# Editing a minibinder against an Oceanospirillum SprT-like protein

The target is an SprT-like domain-containing protein from Oceanospirillum.

Target sequence: MMFWLAKAEQHLLKNFPMPELDLSLRGRCAGQAYLQVWRVRFNLQLLSENYEHFMLNVVPHELAHLIAFREFGRRIRPHGKEWTWVMEQVLGVPAKTTHQYDVSKSANQQYTYRCGCVEREHHLTIRRHNKVAQGVSYLCKYCRQSLVFAYKKSL

Starting binder sequence: MKMIPLIVSFASPEAMRIALRALKEAGLLTLKEDVERNRYDVTPRGGGPAIQYVSKDGRPEFLFLFKTDEDLDEFEAAVRKIPGTEVIDD

In silico complex, binder last:
């Protein structure tokens, strides 16, 4: 993210704040841009599984939406000439649609944990589950309480 | 390439800066600082370029990405010793 922001700042000779990031996006969608609040969502599973391609394609794609909105205003088309110009001229990335990623099943996330949230569940791998058994704790991103083991999923 | 994520939350921008410098000094990451702009270019040992961000509730956070569990475990163990750091799950 910072690499692409630095490229845009050097090209446009202005500073941009670091966007807010939300990693909670799920399913087939790789990223979303929230233009009015300078925020992006990324799919952490797709990012982790496709690291290099995601960092080179999805990240600049979403940043280009944020930059295009800030530079040209709200009356632009999402993948119009403004977004295309930011992608190709400002960021130096081909303004093509991103590839569809395969949505793999989370076979390594077999252990269900709960936190202090009302209906939130966390799915940990066997490796992290074994670490918890050895006294390591993981905190919920939202309520900041330690995760408590609930049950093992059948796959 | 498949990577293994580790999310670390920091108590403040100052806590983050101190933690990143301690991890660099331990040889566990490379660090290029822009303190004035609160921006840090970080690559953990055995990983790829990390993602700096601010959570919805305003906390400074980093997404670290590792090629192996072994490098992640060494990094995580060091993080857990640093005041003002928390290992979180999304």
């Amino acid at each position: 993210m910072m690499f692409w922001l630095a490229k845009a700042e050097q090209h446009l000779l202005k500073n941009f704040p670091m966007p807010e990031l939300d990693l909670s996006l799920r399913g087939r969608c790789a990223g979303q841009a929230y233009l009015q609040v300078w925020r992006v969502r990324f799919n952490l599973q797709l990012l982790s599984e496709n690291y290099e391609h995601f960092m080179l394609n999805v990240v600049p794609h979403e940043l280009a939406h944020l930059i295009a909105f800030r530079e040209f205003g709200r009356r632009i088309r999402p993948h119009g000439k403004e977004w295309t110009w930011v992608m190709e001229q400002v960021l130096g990335v081909p303004a093509k649609t991103t590839h569809q990623y395969d949505v793999s099943k989370s076979a390594n996330q077999q252990y269900t944990y709960r936190c202090g949230c009302v209906e939130r569940e966390h799915h940990l791998t066997i490796r992290r589950h074994n670490k918890v058994a050895q006294g390591v704790s993981y905190l919920c991103k939202y309520c900041r309480q330690s995760l408590v083991f609930a049950y093992k999923k059948s796959l | 390439m498949k990577m293994i994520p580790l999310i670390v939350s920091f108590a403040s921008p100052e806590a983050m800066r101190i933690a990143l410098r301690a991890l660099k000094e331990a040889g566990l990451l490379t660090l290029k600082e822009d303190v004035e702009r609160n921006r840090y270019d970080v690559t953990p040992r055995g990983g790829g370029p990390a993602i700096q961000y601010v959570s919805k509730d305003g906390r400074p956070e980093f997404l670290f990405l590792f090629k192996t569990d072994e490098d992640l475990d060494e990094f995580e163990a060091a993080v857990r010793k640093i005041p003002g750091t928390e290992v979180i799950d999304d």

Every structure and every effect on binding described here comes from computation, not from experiment.

1. Per the model, changing binder Met3 to Leu probably impairs recognition of the target. Either residue at this loop position lies against target Tyr51 and forms a main-chain hydrogen bond with target Ser48. The mutant even adds packing elsewhere, on target Met2, Met18 and Glu20, so the contacts do not explain the loss. Met3 stays.

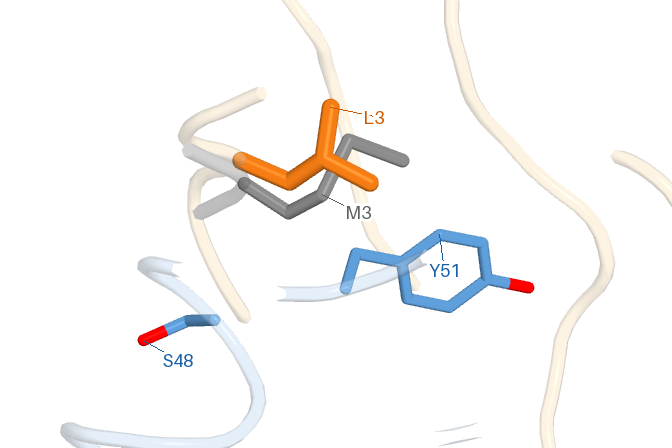
Binder Met3 to Leu beside target Ser48 and Tyr51, with the old side chain in gray, the new one in orange and target residues in blue. In every panel, a dashed line is a polar contact in that particular model; the text goes by what most predictions agree on, which may be fewer bonds.

2. The predicted outcome of changing binder Leu6 to Asn is no real change in binding. This position in the first strand only grazes target Arg128, whether it is nonpolar or polar, which suggests that its side chain contributes little to the interface. The starting sequence remains the best design so far.

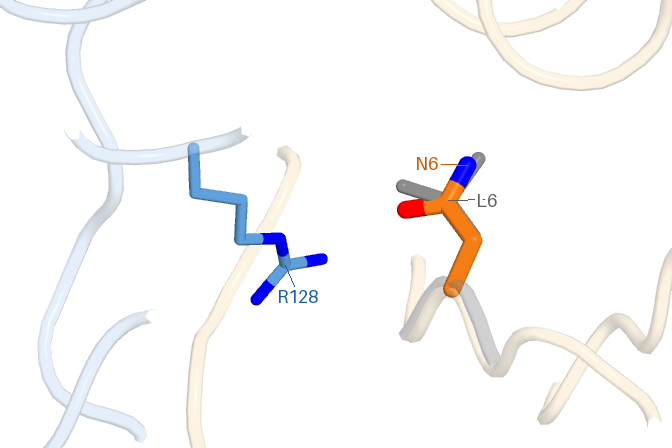
Binder Leu6 to Asn, shown with target Arg128.

3. The mutant that changes binder Leu65 to Phe is expected to bind more tightly than the best design so far. From the fifth strand, both side chains rest on target Leu47 and Tyr51, but the broader aromatic ring may cover this nonpolar patch more fully. Elsewhere, binder Asp41 and Gln52 gain packing on target Met2 and Met18, respectively, and binder Val54 forms a main-chain hydrogen bond with target Pro19, while binder Leu63 loses touch with target Leu47. Some of the benefit may come from this wider adjustment. Phe65 is carried forward.

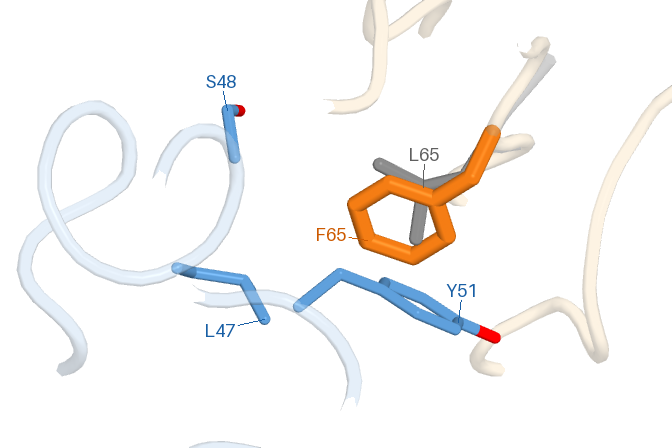
Binder Leu65 to Phe, shown with target Leu47, Ser48 and Tyr51.

4. Swapping binder Asp69 to Glu is predicted to leave an equally good binder. In the second helix, either acid lies against target Arg127 and forms a salt bridge with it. The extra methylene preserves the charge and reaches no new partner, and Asp69 is retained.

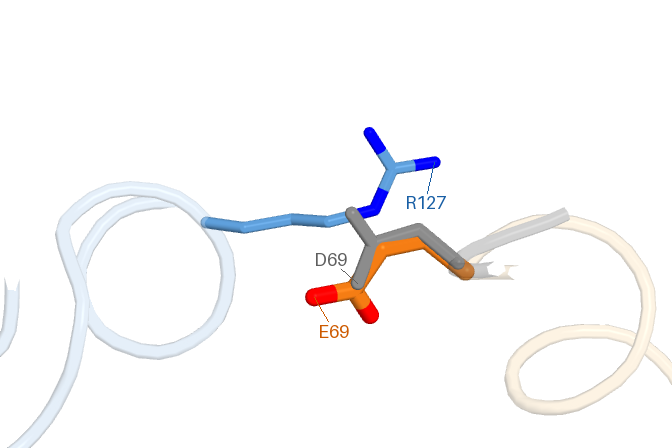
Binder Asp69 to Glu, shown with target Arg127.

5. When binder Phe65 is changed to His, the modelled affinity moves downward. Histidine still touches target Leu47 and Tyr51, and it adds packing and a hydrogen bond with target Ser48. Meanwhile, binder Pro5 shifts from target Leu44 to Ser48, and the packing that binder Asp41 and Gln52 acquired with Phe65 disappears. A likely reading is that the new hydrogen bond does not repay the cost of placing a smaller, polar ring on a nonpolar patch. Phe65 stays.

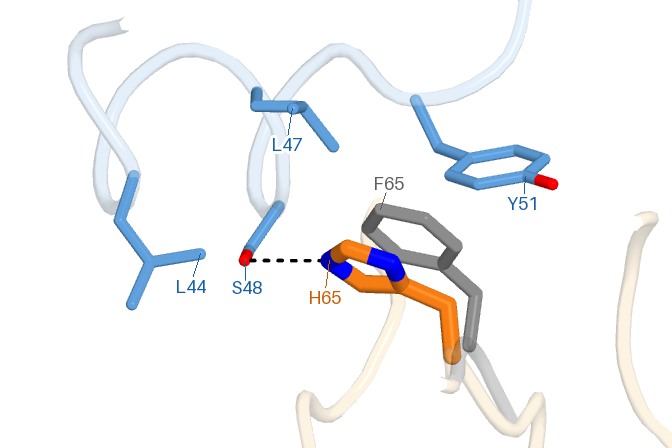
Binder Phe65 to His, shown with target Leu44, Leu47, Ser48 and Tyr51.

6. Against the target, the mutant combining binder Met3 to His and Pro5 to Gln is computed to perform on par with the best design so far. His3 keeps the contacts with target Ser48 and Tyr51, and its backbone now also bonds to that serine's side chain. In the first strand, Gln5 reproduces proline's packing on target Leu44 and its backbone hydrogen bond to target Arg128. Binder Met1 loses its main-chain bond to target Tyr51, while binder Asp90 gains packing on target Tyr142. The edits could be individually neutral or could offset each other, and neither is kept.

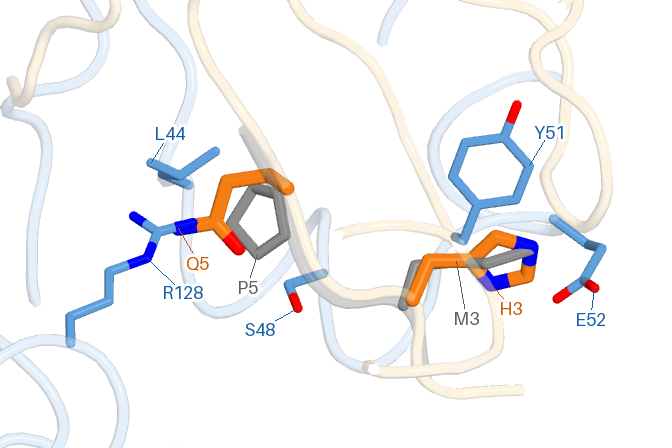
Binder Met3 to His and Pro5 to Gln, shown with target Leu44, Ser48, Tyr51, Glu52 and Arg128.

7. Per the model, changing binder Met3 to Trp probably leaves recognition of the target intact. The indole lies against target Tyr51 and the main-chain bond to target Ser48 persists, although binder Met1 and Asp90 lose backbone hydrogen bonds to target Tyr51 and His122, respectively. Since so large a residue is tolerated, the earlier loss with leucine is unlikely to reflect size alone. Met3 is retained.

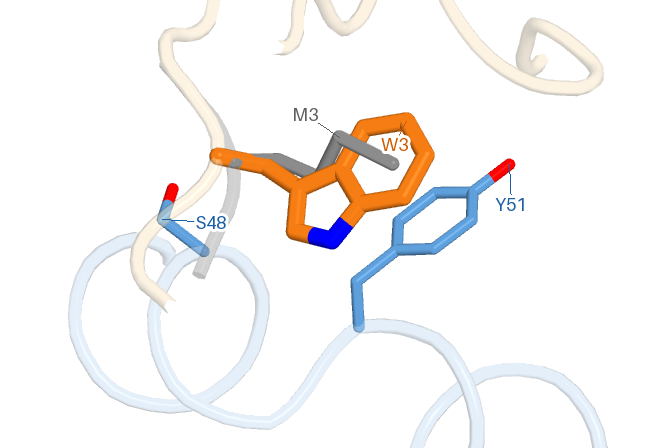
Binder Met3 to Trp, shown with target Ser48 and Tyr51.

8. The computed outcome of changing binder Ile88 to Val together with Asp90 to Pro is a gain in binding. In the sixth strand, the smaller valine maintains packing on target Leu139 and Lys141. At the chain's end, proline keeps the backbone hydrogen bond to target His122 but gives up aspartate's other target contacts: packing on Leu23, a salt bridge with Arg26 and a hydrogen bond to Tyr142. The contacts alone therefore do not account for the gain. Proline may stiffen the terminus, or valine may fit the strand better, but neither edit is tested alone. Both are carried forward.

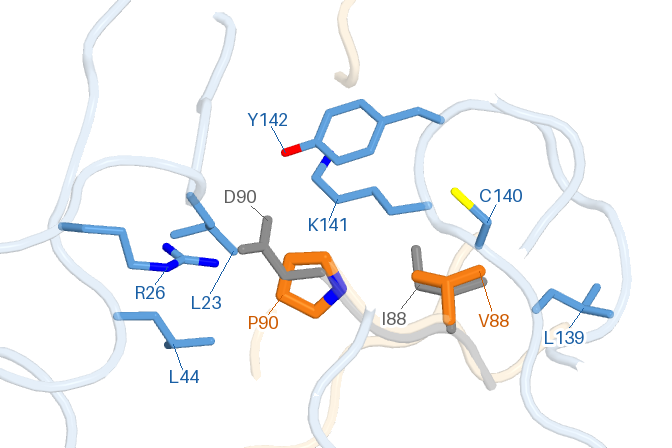
Binder Ile88 to Val and Asp90 to Pro, shown with target Leu23, Arg26, Leu44, Leu139, Cys140, Lys141 and Tyr142.

9. Taken alone, the edit of binder Asp89 to Glu gives a mutant expected to bind about as tightly as the best design so far. This loop residue keeps its salt bridge with target Arg128 and its main-chain bonds with target Leu139 and Lys141. The longer side chain still touches target Leu147, but exchanges a hydrogen bond to target His122 for packing on target Leu124 and Tyr138. The trade appears roughly even, and Asp89 stays.

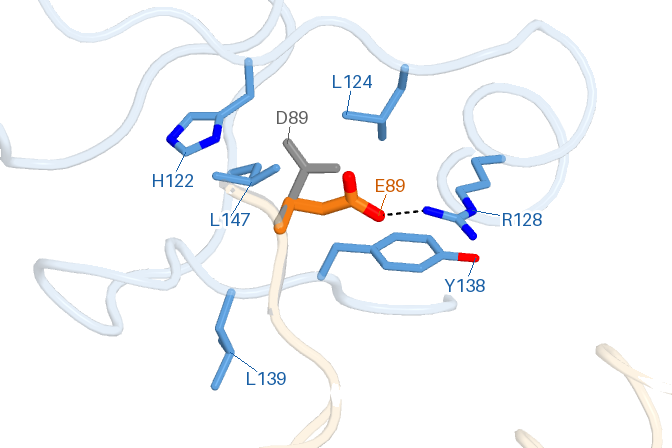
Binder Asp89 to Glu, shown with target His122, Leu124, Arg128, Tyr138, Leu139 and Leu147.

10. Swapping binder Leu63 to Tyr and Glu76 to Lys is predicted to leave a far weaker binder. Beforehand, Leu63 in the fifth strand nestles against target Leu23 and Leu44, while Glu76 in the second helix forms a salt bridge with target Lys131 and a hydrogen bond to target Tyr138. The mutant cannot be placed reliably on the target, so its contacts are unknown. Tyrosine may crowd the leucine patch, and lysine would put a positive charge beside another. Either or both could be responsible, and both are discarded.

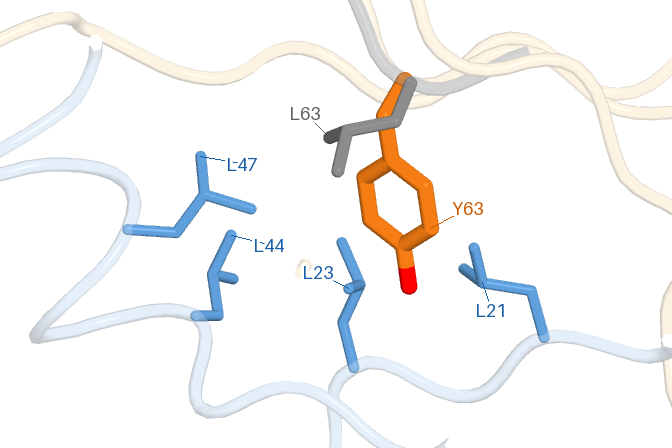
Binder Leu63 to Tyr, shown with target Leu21, Leu23, Leu44 and Leu47.

11. When binder Arg39 is changed to Ile, the predicted affinity hardly moves. From the third strand, arginine lies along target Met2 and Met18, forms a salt bridge with target Glu9 and bonds to the backbone of target Phe16. Isoleucine keeps only the Met2 contact, and nearby binder Arg37 loses its hydrogen bond to target Asn15. These polar interactions may bring little net benefit because water competes for the same groups. The binder keeps Arg39.

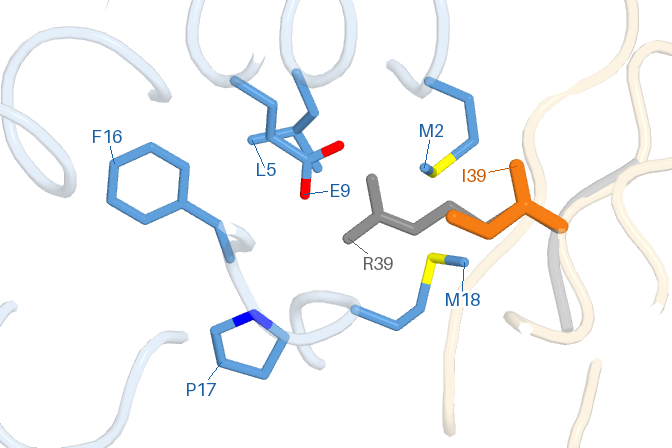
Binder Arg39 to Ile, shown with target Met2, Leu5, Glu9, Phe16, Pro17 and Met18.

12. Against the target, the mutant changing binder Arg59 to Tyr performs, in the model, on par with the best design so far. This fifth-strand arginine rests against target Arg144 despite their shared positive charge. Tyrosine preserves the packing and removes the repulsion, but binder Glu86 loses its salt bridge with the same target arginine. The effects may cancel, and Arg59 is retained.

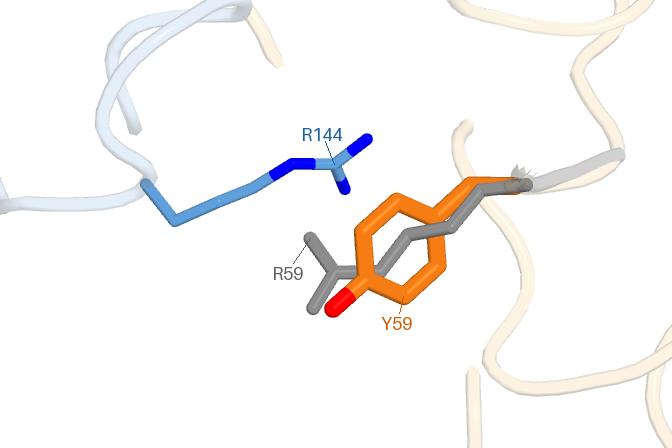
Binder Arg59 to Tyr, shown with target Arg144.

13. Per the model, changing binder Ile7 to Ala along with Phe65 to Leu probably impairs recognition of the target. In the first strand, isoleucine reaches target Leu23, whereas alanine makes no lasting contact. Leu65 still meets target Leu47 and Tyr51. At the terminus, binder Asp89 and Pro90 lose backbone hydrogen bonds to target Lys141 and His122, respectively, though the proline gains contact with target Leu44. Undoing the edit of mutant 3 plausibly explains some of the loss, so the cost of alanine itself is uncertain. Ile7 and Phe65 stay.

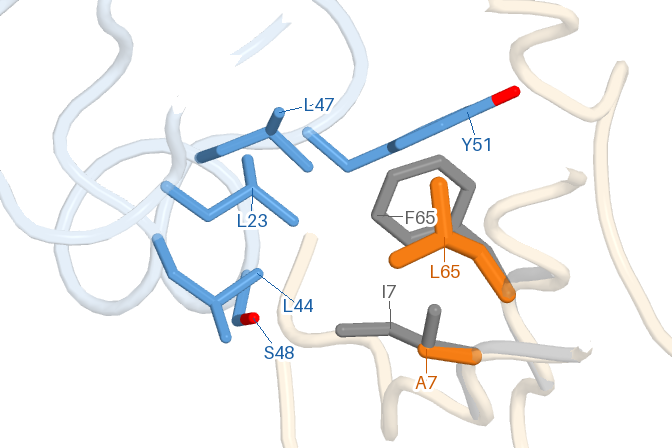
Binder Ile7 to Ala and Phe65 to Leu, shown with target Leu23, Leu44, Leu47, Ser48 and Tyr51.

14. The modelled outcome of changing binder Lys56 to Arg is essentially unchanged binding. Arginine in this loop adds packing on target Glu20 but, like lysine, holds a positive charge near target Arg39. The edit presumably leaves any repulsion in place, and it is not adopted.

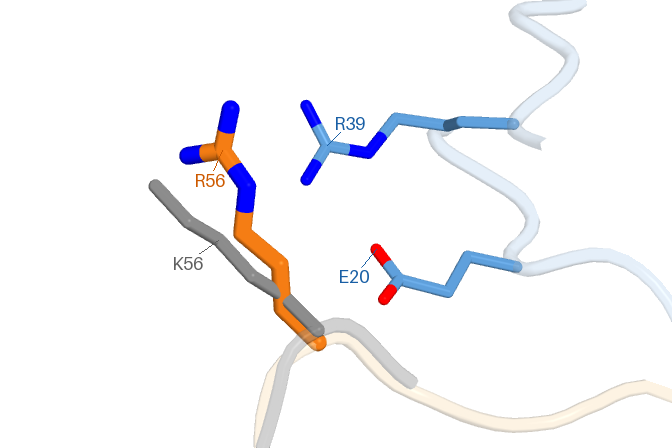
Binder Lys56 to Arg, shown with target Glu20 and Arg39.

15. Taken alone, the edit of binder Gly48 to Leu gives a mutant predicted to bind about as tightly as the best design so far. Glycine in this loop only brushes target Tyr51, while leucine settles against it. However, binder Pro49 stops packing on that tyrosine and binder Met1 loses its main-chain bond to it. The new contact seems merely to replace existing ones, and Gly48 stays.

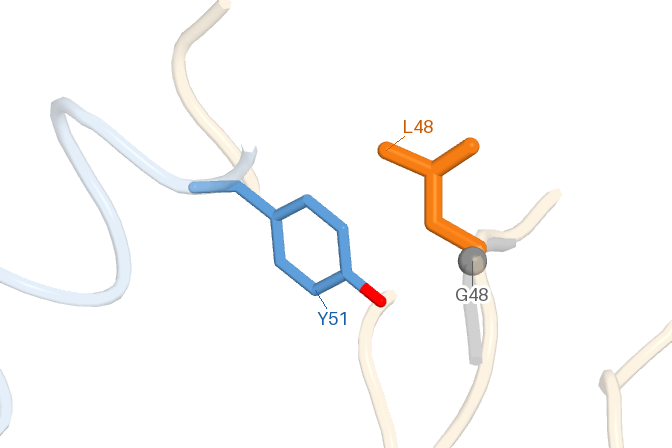
Binder Gly48 to Leu, shown with target Tyr51.

16. Swapping binder Asp69 to Ala is expected to leave an equally good binder. Alanine still touches target Arg127 but cannot form the salt bridge. With Asp, Glu and Ala all comparable here, that bridge appears dispensable, perhaps because binder Asp73 also pairs with the same arginine. Asp69 is retained.

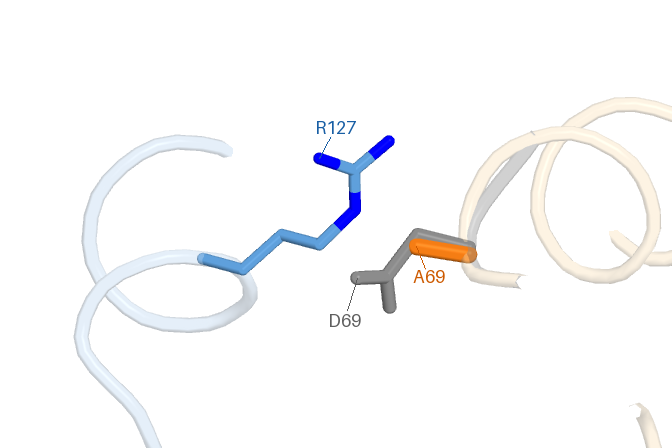
Binder Asp69 to Ala, shown with target Arg127.

The best design overall is mutant 8, which carries Leu65 to Phe, Ile88 to Val and Asp90 to Pro. It is predicted to bind far better than the starting design, and its interface is modelled with confidence.

Final binder sequence: MKMIPLIVSFASPEAMRIALRALKEAGLLTLKEDVERNRYDVTPRGGGPAIQYVSKDGRPEFLFFFKTDEDLDEFEAAVRKIPGTEVVDP

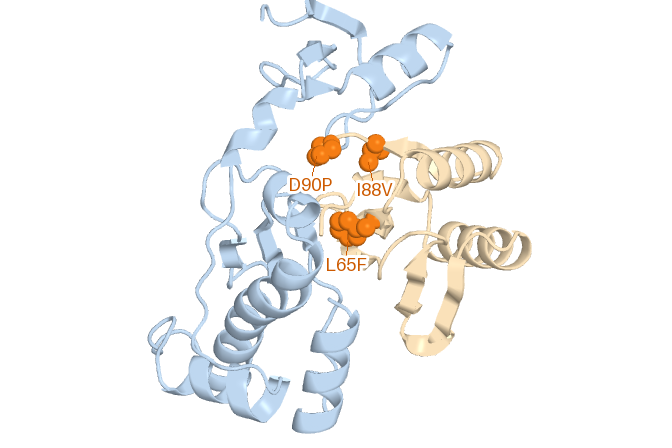
The whole final complex, with the target in pale blue, the binder in pale orange and the side chains that differ from the start as orange spheres.

The predictions favor a binder that covers target Leu23, Leu44, Leu47 and Tyr51 with nonpolar side chains. The clearest preference is at binder position 65, where Phe outperforms both Leu and His. Binder Ile7 and Leu63 also cover this surface, although each is altered only alongside another edit. At binder position 3, Met or Trp suits the contact with target Tyr51.

At the binder's other end, the favored design pairs its backbone with target Leu139 and Lys141 and carries Val88 and Pro90 together, with either Asp or Glu at position 89 facing target Arg128. It also keeps binder Glu76 opposite target Lys131. Charges at binder positions 39, 59 and 69 can each be removed at little predicted cost, and larger side chains at 48 and 56 bring no computed gain. In the binder, the predictions argue against Leu at position 3, His at 65, Ala7 combined with Leu65 and, most strongly, Tyr63 combined with Lys76.